The target is a thioesterase from Mycobacteriaceae, possibly a single domain of it.

Target sequence: MSGYWKAVEVAIPVNMHPVHINSFVTAEIHMLARRAGETVADVRIGAPREPRGDFIAWSASYLPARQMIPA

Starting nanobody (VHH), numbered sequentially along the chain: EVKLVESGGGLVQPGGSLRLSCAASGSNSNMLLMGWYRQTPGKQRDLVADILGEISIYYGDSVKGRFTISRDNTKNTVYLQMNSLKPEDTAVYYCYGIRSGARRYWGQGTQVTVSS

Folding the sequences together gives this model.
Amino acid sequence: MSGYWKAVEVAIPVNMHPVHINSFVTAEIHMLARRAGETVADVRIGAPREPRGDFIAWSASYLPARQMIPA
Amino acid sequence: EVKLVESGGGLVQPGGSLRLSCAASGSNSNMLLMGWYRQTPGKQRDLVADILGEISIYYGDSVKGRFTISRDNTKNTVYLQMNSLKPEDTAVYYCYGIRSGARRYWGQGTQVTVSS
Repeated sequence: MSGYWKAVEVAIPVNMHPVHINSFVTAEIHMLARRAGETVADVRIGAPREPRGDFIAWSASYLPARQMIPA
Repeated sequence: EVKLVESGGGLVQPGGSLRLSCAASGSNSNMLLMGWYRQTPGKQRDLVADILGEISIYYGDSVKGRFTISRDNTKNTVYLQMNSLKPEDTAVYYCYGIRSGARRYWGQGTQVTVSS
């Protein structure tokens, strides 16, 4: 089954203009996937959670592309 | 750590142009988002323009069509080309950046004055 979706949270500064949210979350997901040795096949942007100080945690998930694991 | 260094402010006549630059330096200084706020005395900082990567761009309504934001990611630098300047553009312009992990950084500010 293609149920390899990984749930993540991405911190967003409270004052970021909404036009950037999808792009910022996507960029953060690509960076964290890269640190885990993965590429990203798909991203789902979720919803904001309660603000914590200068940040809002934004829920999201991504589908890793397993073909990036070195042979 | 990360330091934002601004340049390009000054005094210009209405209708004139200025180009602001802001370079991010220091270890781990790669920014996801870079941009510009401006502030007049007694007011909050207003978002002028910002750019995420080289693709996601925002302009405030009062500057759209007159200002152009761009960046050179190889130099970790953002630029603001300000054309058709008006007296109401007079402000201190602050560079800002947002790094991975949502950490925010501010420059020292550079004065732009549009006056006859």

All structures and binding outcomes described here are computed predictions, not measurements.

The mutant carrying L52F and S56V in CDR2 and R104Q in CDR3 is predicted to bind more strongly than the starting nanobody. F52 keeps the leucine's contacts with target S23 and F24 and adds H20, plausibly because a broad ring covers more of this helix. V56 trades a hydrogen bond to target H20 for nonpolar contact. Q104 gives up a salt bridge to target D54 but hydrogen-bonds to target N15, as does the binder's framework Y37. The three mutations share the credit, and this mutant becomes the reference, the design on which further mutations are made.

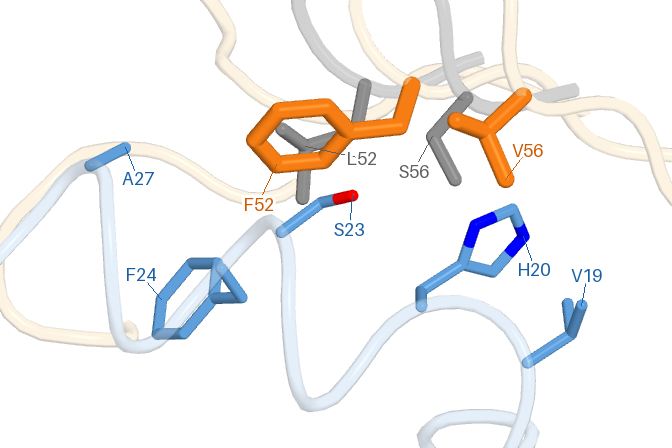
L52F and S56V beside target H20, S23 and F24, with old side chains gray, new ones orange and target residues blue. Each close-up shows one of several predicted models, with close polar atoms joined by dashes; the text counts only contacts that most of the models share.

Combining F52L, A102G and Q104Y is expected to hurt badly. No reliable binding arrangement emerges, so only the former contacts offer clues. The mutations remove the ring lying against target H20 and F24, the methyl group near target A11, P13 and F55, and the amide bonded to target N15. Any of these losses could contribute, and the reference stays.

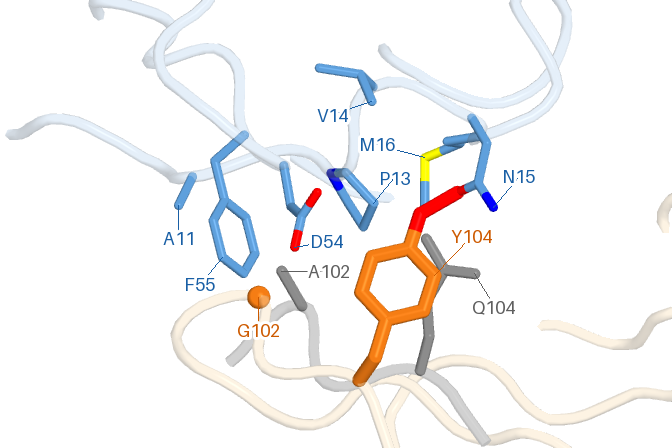
A102G and Q104Y near target A11, P13, N15 and F55.

With L32Y, Y58F and I98Q, the nanobody comes out far behind in the prediction and cannot be placed dependably. In the reference, binder I98 in CDR3 rests against target P13 and F24, a nonpolar patch that may suit a glutamine amide poorly. The larger tyrosine at CDR1 position 32, or the hydroxyl lost at position 58, could also matter. None is kept.

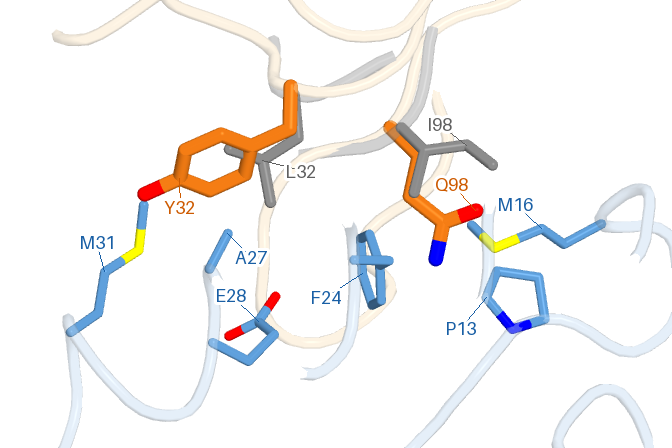
L32Y and I98Q, laid onto the reference pose, near target P13, F24 and M31.

The combination of L33I, S100R and G101N is inferior by the score and is dropped. I33 adds target M16 to its contact with H20, and N101 preserves the backbone hydrogen bond to target E28. R100, however, loses the serine's hydrogen bond to E28 and brings a positive charge close to target R35. Repulsion there is a plausible cause.

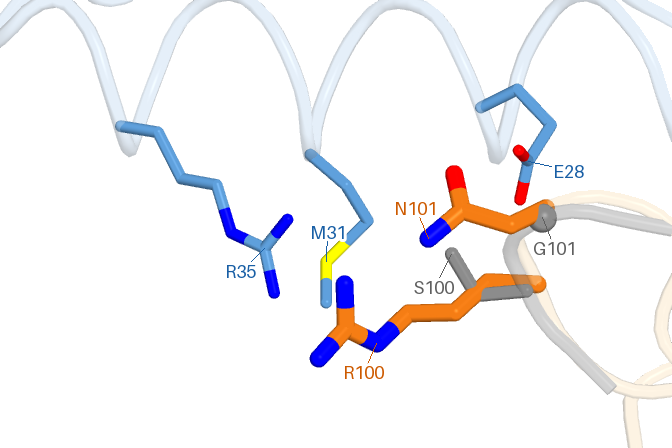
S100R and G101N near target E28, M31 and R35.

Predicted binding is much weaker for L32W, F52I and S100E together. The complex is too uncertain to read. Tryptophan may crowd the spot that leucine fills beside target F24, A27 and M31, while isoleucine lacks the ring that covers target H20. Glutamate replaces a hydrogen-bond partner of target E28 with a like charge. The reference is unchanged.

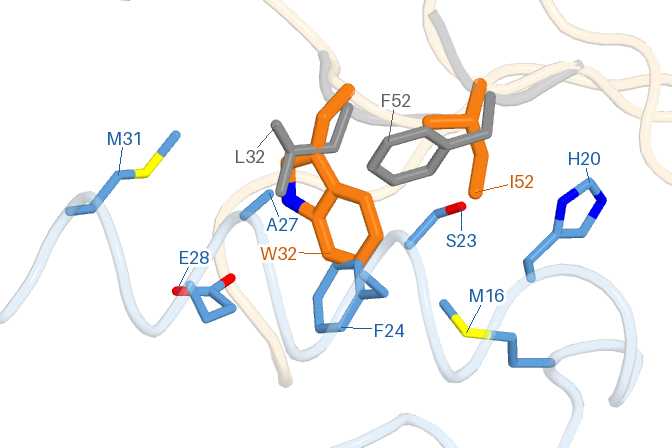
L32W and F52I, superposed on the reference pose, with target H20, F24, A27 and M31.

Pairing Y58N with S100N is expected to hurt. N100 keeps both of the serine's interactions, with target E28 and M31. N58 in CDR2 still meets target H17 and also reaches V19, but the binder's framework L47 loses its contact with H17. Poorer enclosure of that histidine without the tyrosine ring may explain the decline, and the pair is set aside.

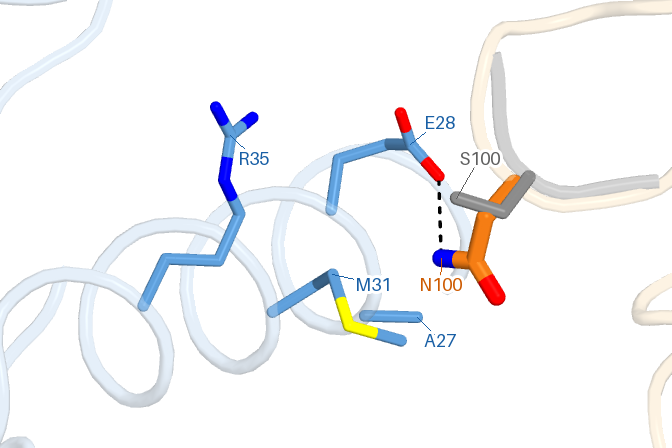
S100N beside target E28 and M31.

The CDR1 mutations L32R and L33I come out ahead in the prediction. R32 still lies along target F24 and A27 and, in place of the contact with M31, forms a salt bridge with target E28. Arginine suits such a site, with a hydrocarbon stem for the nonpolar surface and a charged tip for the acid. I33 extends from target H20 to M16 and F24, while binder S100 loses its hydrogen bond to E28. The salt bridge is a likely contributor, though it is not tested alone. This mutant becomes the reference.

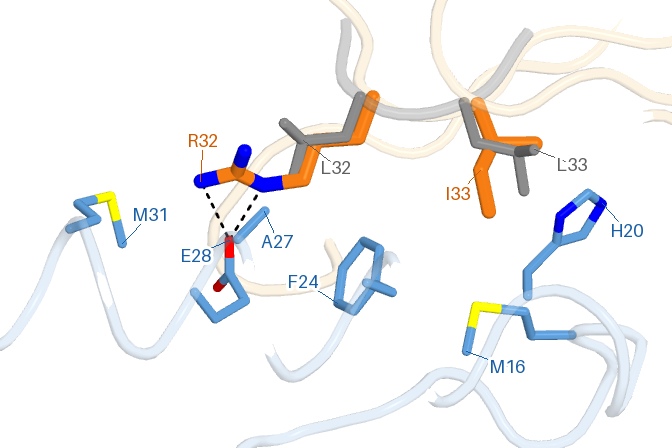
L32R and L33I with target M16, H20, F24, A27 and E28.

A mutant with Y58E and S100N is far inferior by the score. It yields no trustworthy complex and is discarded. Both mutants that replace the binder's Y58 ring with a polar side chain fare poorly, consistent with target H17 favoring an aromatic neighbor. Both also carry S100N, however, so the effects cannot be separated.

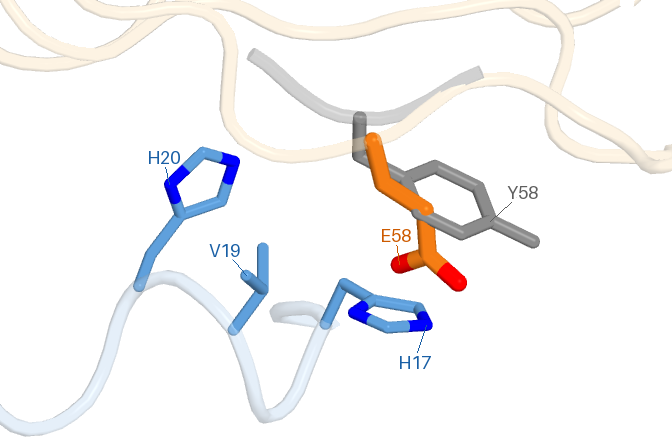
Y58E, placed on the reference pose, near target H17, V19 and H20.

Restoring two starting residues through R32L and Q104R weakens predicted binding. L32 touches only target F24, and the salt bridge to target E28 is gone, although binder S100 regains its hydrogen bond there. R104 merely grazes the target around P13, N15 and D54, and neither it nor binder Y37 bonds to N15. The result supports keeping R32 and Q104 as a pair.

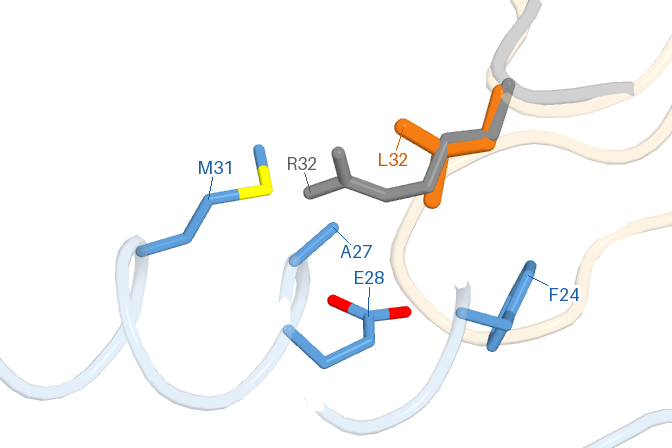
R32L beside target F24, A27, E28 and M31.

The CDR3 mutations I98V, A102G and R103L leave predicted binding about the same. The shorter V98 retains target P13 and F24 but loses M16. G102 only skims the surface around target A11 and P13, and L103 makes slight contact with target F55. Binder S100 recovers its hydrogen bond to target E28, perhaps offsetting the losses. The A102 methyl thus appears dispensable in this setting, but with no gain the reference stays.

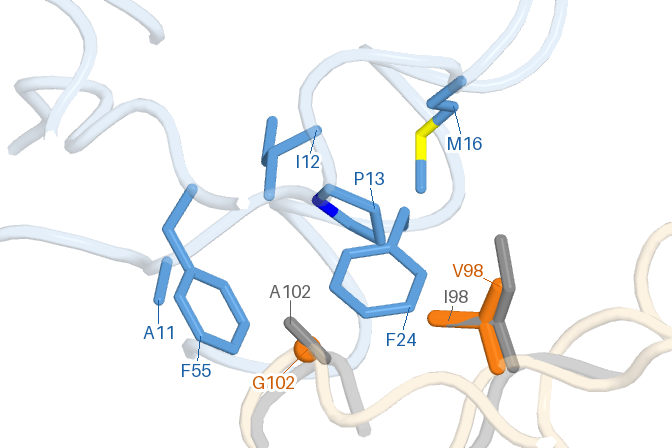
A102G and I98V near target A11, P13, M16 and F24.

Introducing V56P, R99T and S100N puts the design far behind in the prediction. The model finds no convincing way to dock it. Proline removes a backbone NH and restricts the chain, so it may distort CDR2 where valine meets target H20. Binder R99 has little target contact to lose, and S100N again confounds the reading. These mutations are not retained.

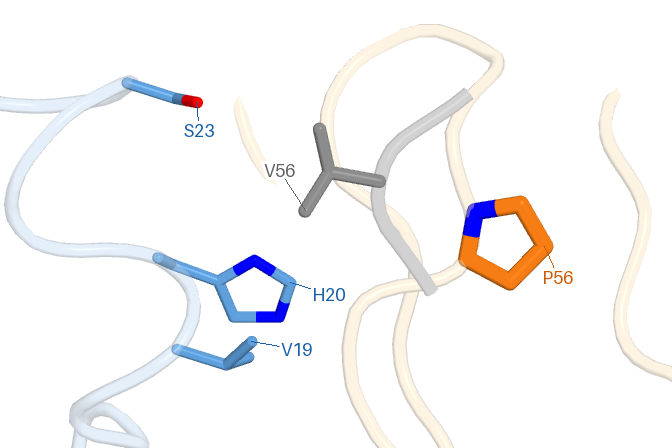
V56P, overlaid on the reference pose, near target V19, H20 and S23.

F52Y with S100T is expected to hurt greatly. Although each mutation adds just one heavy atom, the binding arrangement becomes uncertain. The tyrosine hydroxyl may find no room or partner where phenylalanine lies against target H20, S23 and F24, or threonine's branch may disturb CDR3 near target M31. The reference is retained.

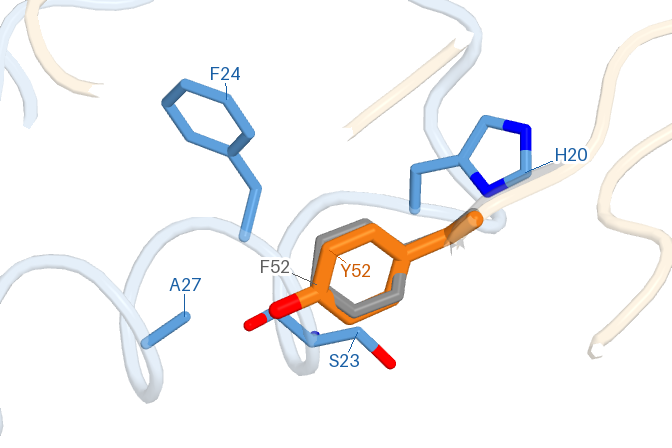
F52Y, laid onto the reference pose, with target H20, S23, F24 and A27.

For S100M and A102P, predicted binding is much weaker. M100 still meets target M31, and P102 keeps the alanine's contacts with target A11, I12, P13 and F55. Only the contact between binder I98 and target M16 disappears. The contacts do not explain so large a drop, though proline could strain CDR3. Neither mutation is carried forward.

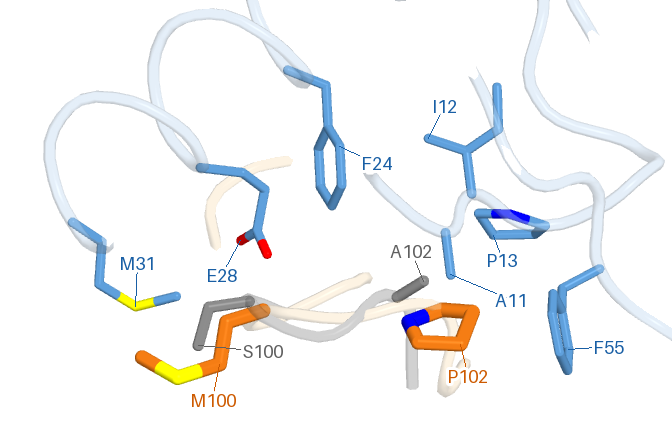
A102P and S100M near target A11, P13, M31 and F55.

The F52I and Y58N mutant is far inferior by the score and is also dropped. It has no dependable modelled interface. Two aromatic rings leave CDR2 at once, one from target H20 and F24 and the other from target H17, and the smaller replacements probably cover this surface less well.

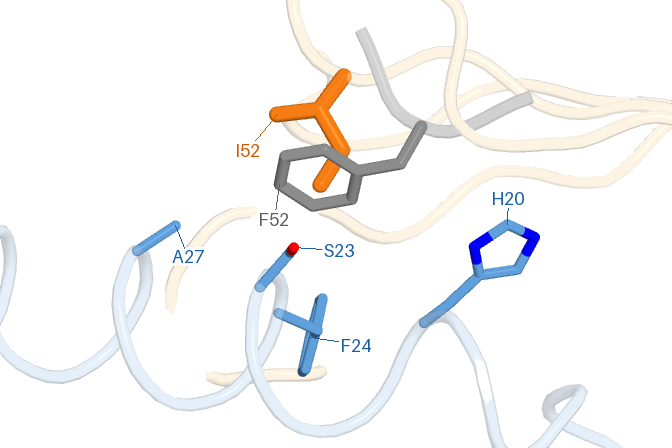
F52I beside target H20, S23, F24 and A27.

Together, I55T, R99K and S100H are expected to help. T55 has no persistent target contact, K99 only brushes target F24, and H100 meets target M31, each like the residue it replaces. The contacts therefore leave the gain unexplained. A largely neutral histidine ring might fit against the methionine without repelling target R35, but the other mutations could act indirectly. All three enter the reference.

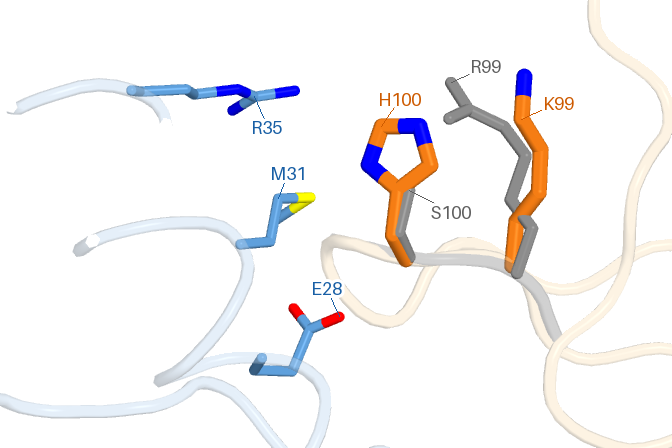
S100H and R99K near target E28, M31 and R35.

Adding F52L and G101R leaves the nanobody far behind in the prediction. L52 keeps target H20, S23 and F24 but misses A27, which the phenylalanine reaches in the current reference. R101 preserves the backbone hydrogen bond to target E28 while placing its charge near target R35. Reduced coverage and repulsion may both contribute, and the reference stands.

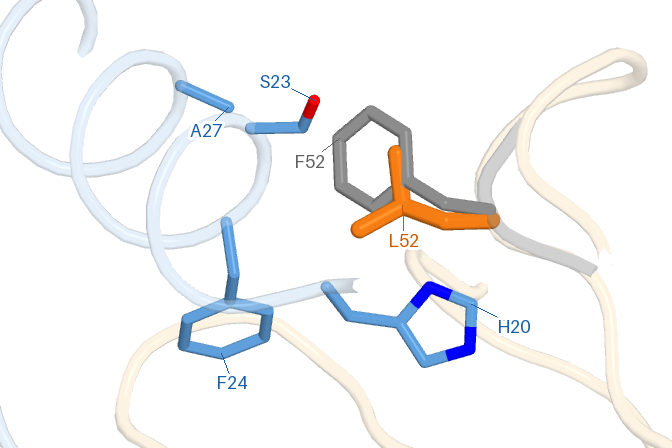
F52L with target H20, S23, F24 and A27.

The reversions H100S and Q104R are inferior by the score. S100 regains a hydrogen bond to target E28, and R104 forms one to the backbone of target V14. However, binder positions 104 and 37 both lose their bonds to target N15, as in the earlier Q104R mutant. This recurring loss suggests that glutamine suits the site better, although the removal of histidine may also count. The reversions are not kept.

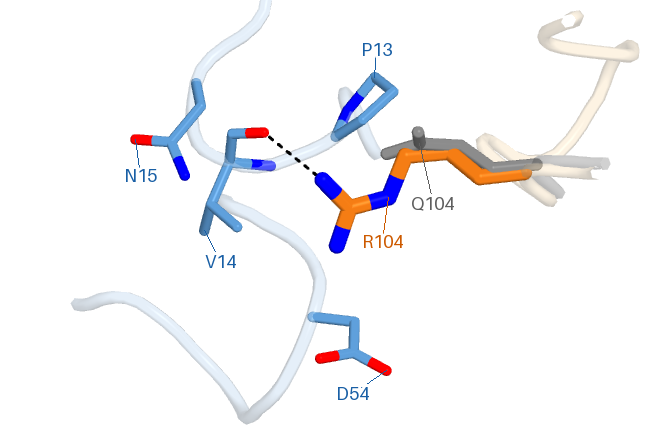
Q104R near target P13, V14, N15 and D54.

The best design overall carries L32R, L33I, L52F, I55T, S56V, R99K, S100H and R104Q. It comes out far ahead of the starting nanobody in the prediction, with a confidently modelled interface.

Final sequence: EVKLVESGGGLVQPGGSLRLSCAASGSNSNMRIMGWYRQTPGKQRDLVADIFGETVIYYGDSVKGRFTISRDNTKNTVYLQMNSLKPEDTAVYYCYGIKHGARQYWGQGTQVTVSS

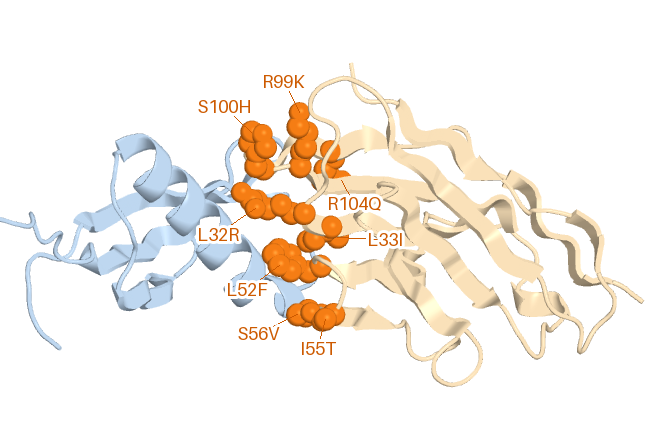
The final complex, with the target pale blue, the binder pale orange and side chains that differ from the start as orange spheres.

The predictions favor a binder that covers the target's helical face from H20 to M31 with mostly nonpolar side chains and supplies polar partners for H20, E28 and N15. On the binder, this means phenylalanine at 52 against target H20, S23, F24 and A27, with aliphatic I33 and V56 nearby and D50 hydrogen-bonding to H20. Binder Y58 and L47 flank target H17, while a nonpolar residue at 98 and a small one at 102 meet target P13. Target E28 is served by binder R32 and the backbone of G101, target N15 by binder Q104 and Y37, and target M31 by binder H100.

The predictions disfavor arginine at binder positions 100 or 101, close to target R35, and at 104, where the N15 bonds are lost. Mutants that replace F52 or Y58, put a large aromatic at 32, or introduce proline at 56 or 102 also fare poorly. Because every mutant combines mutations, these preferences are inferences, firmest where a pattern recurs.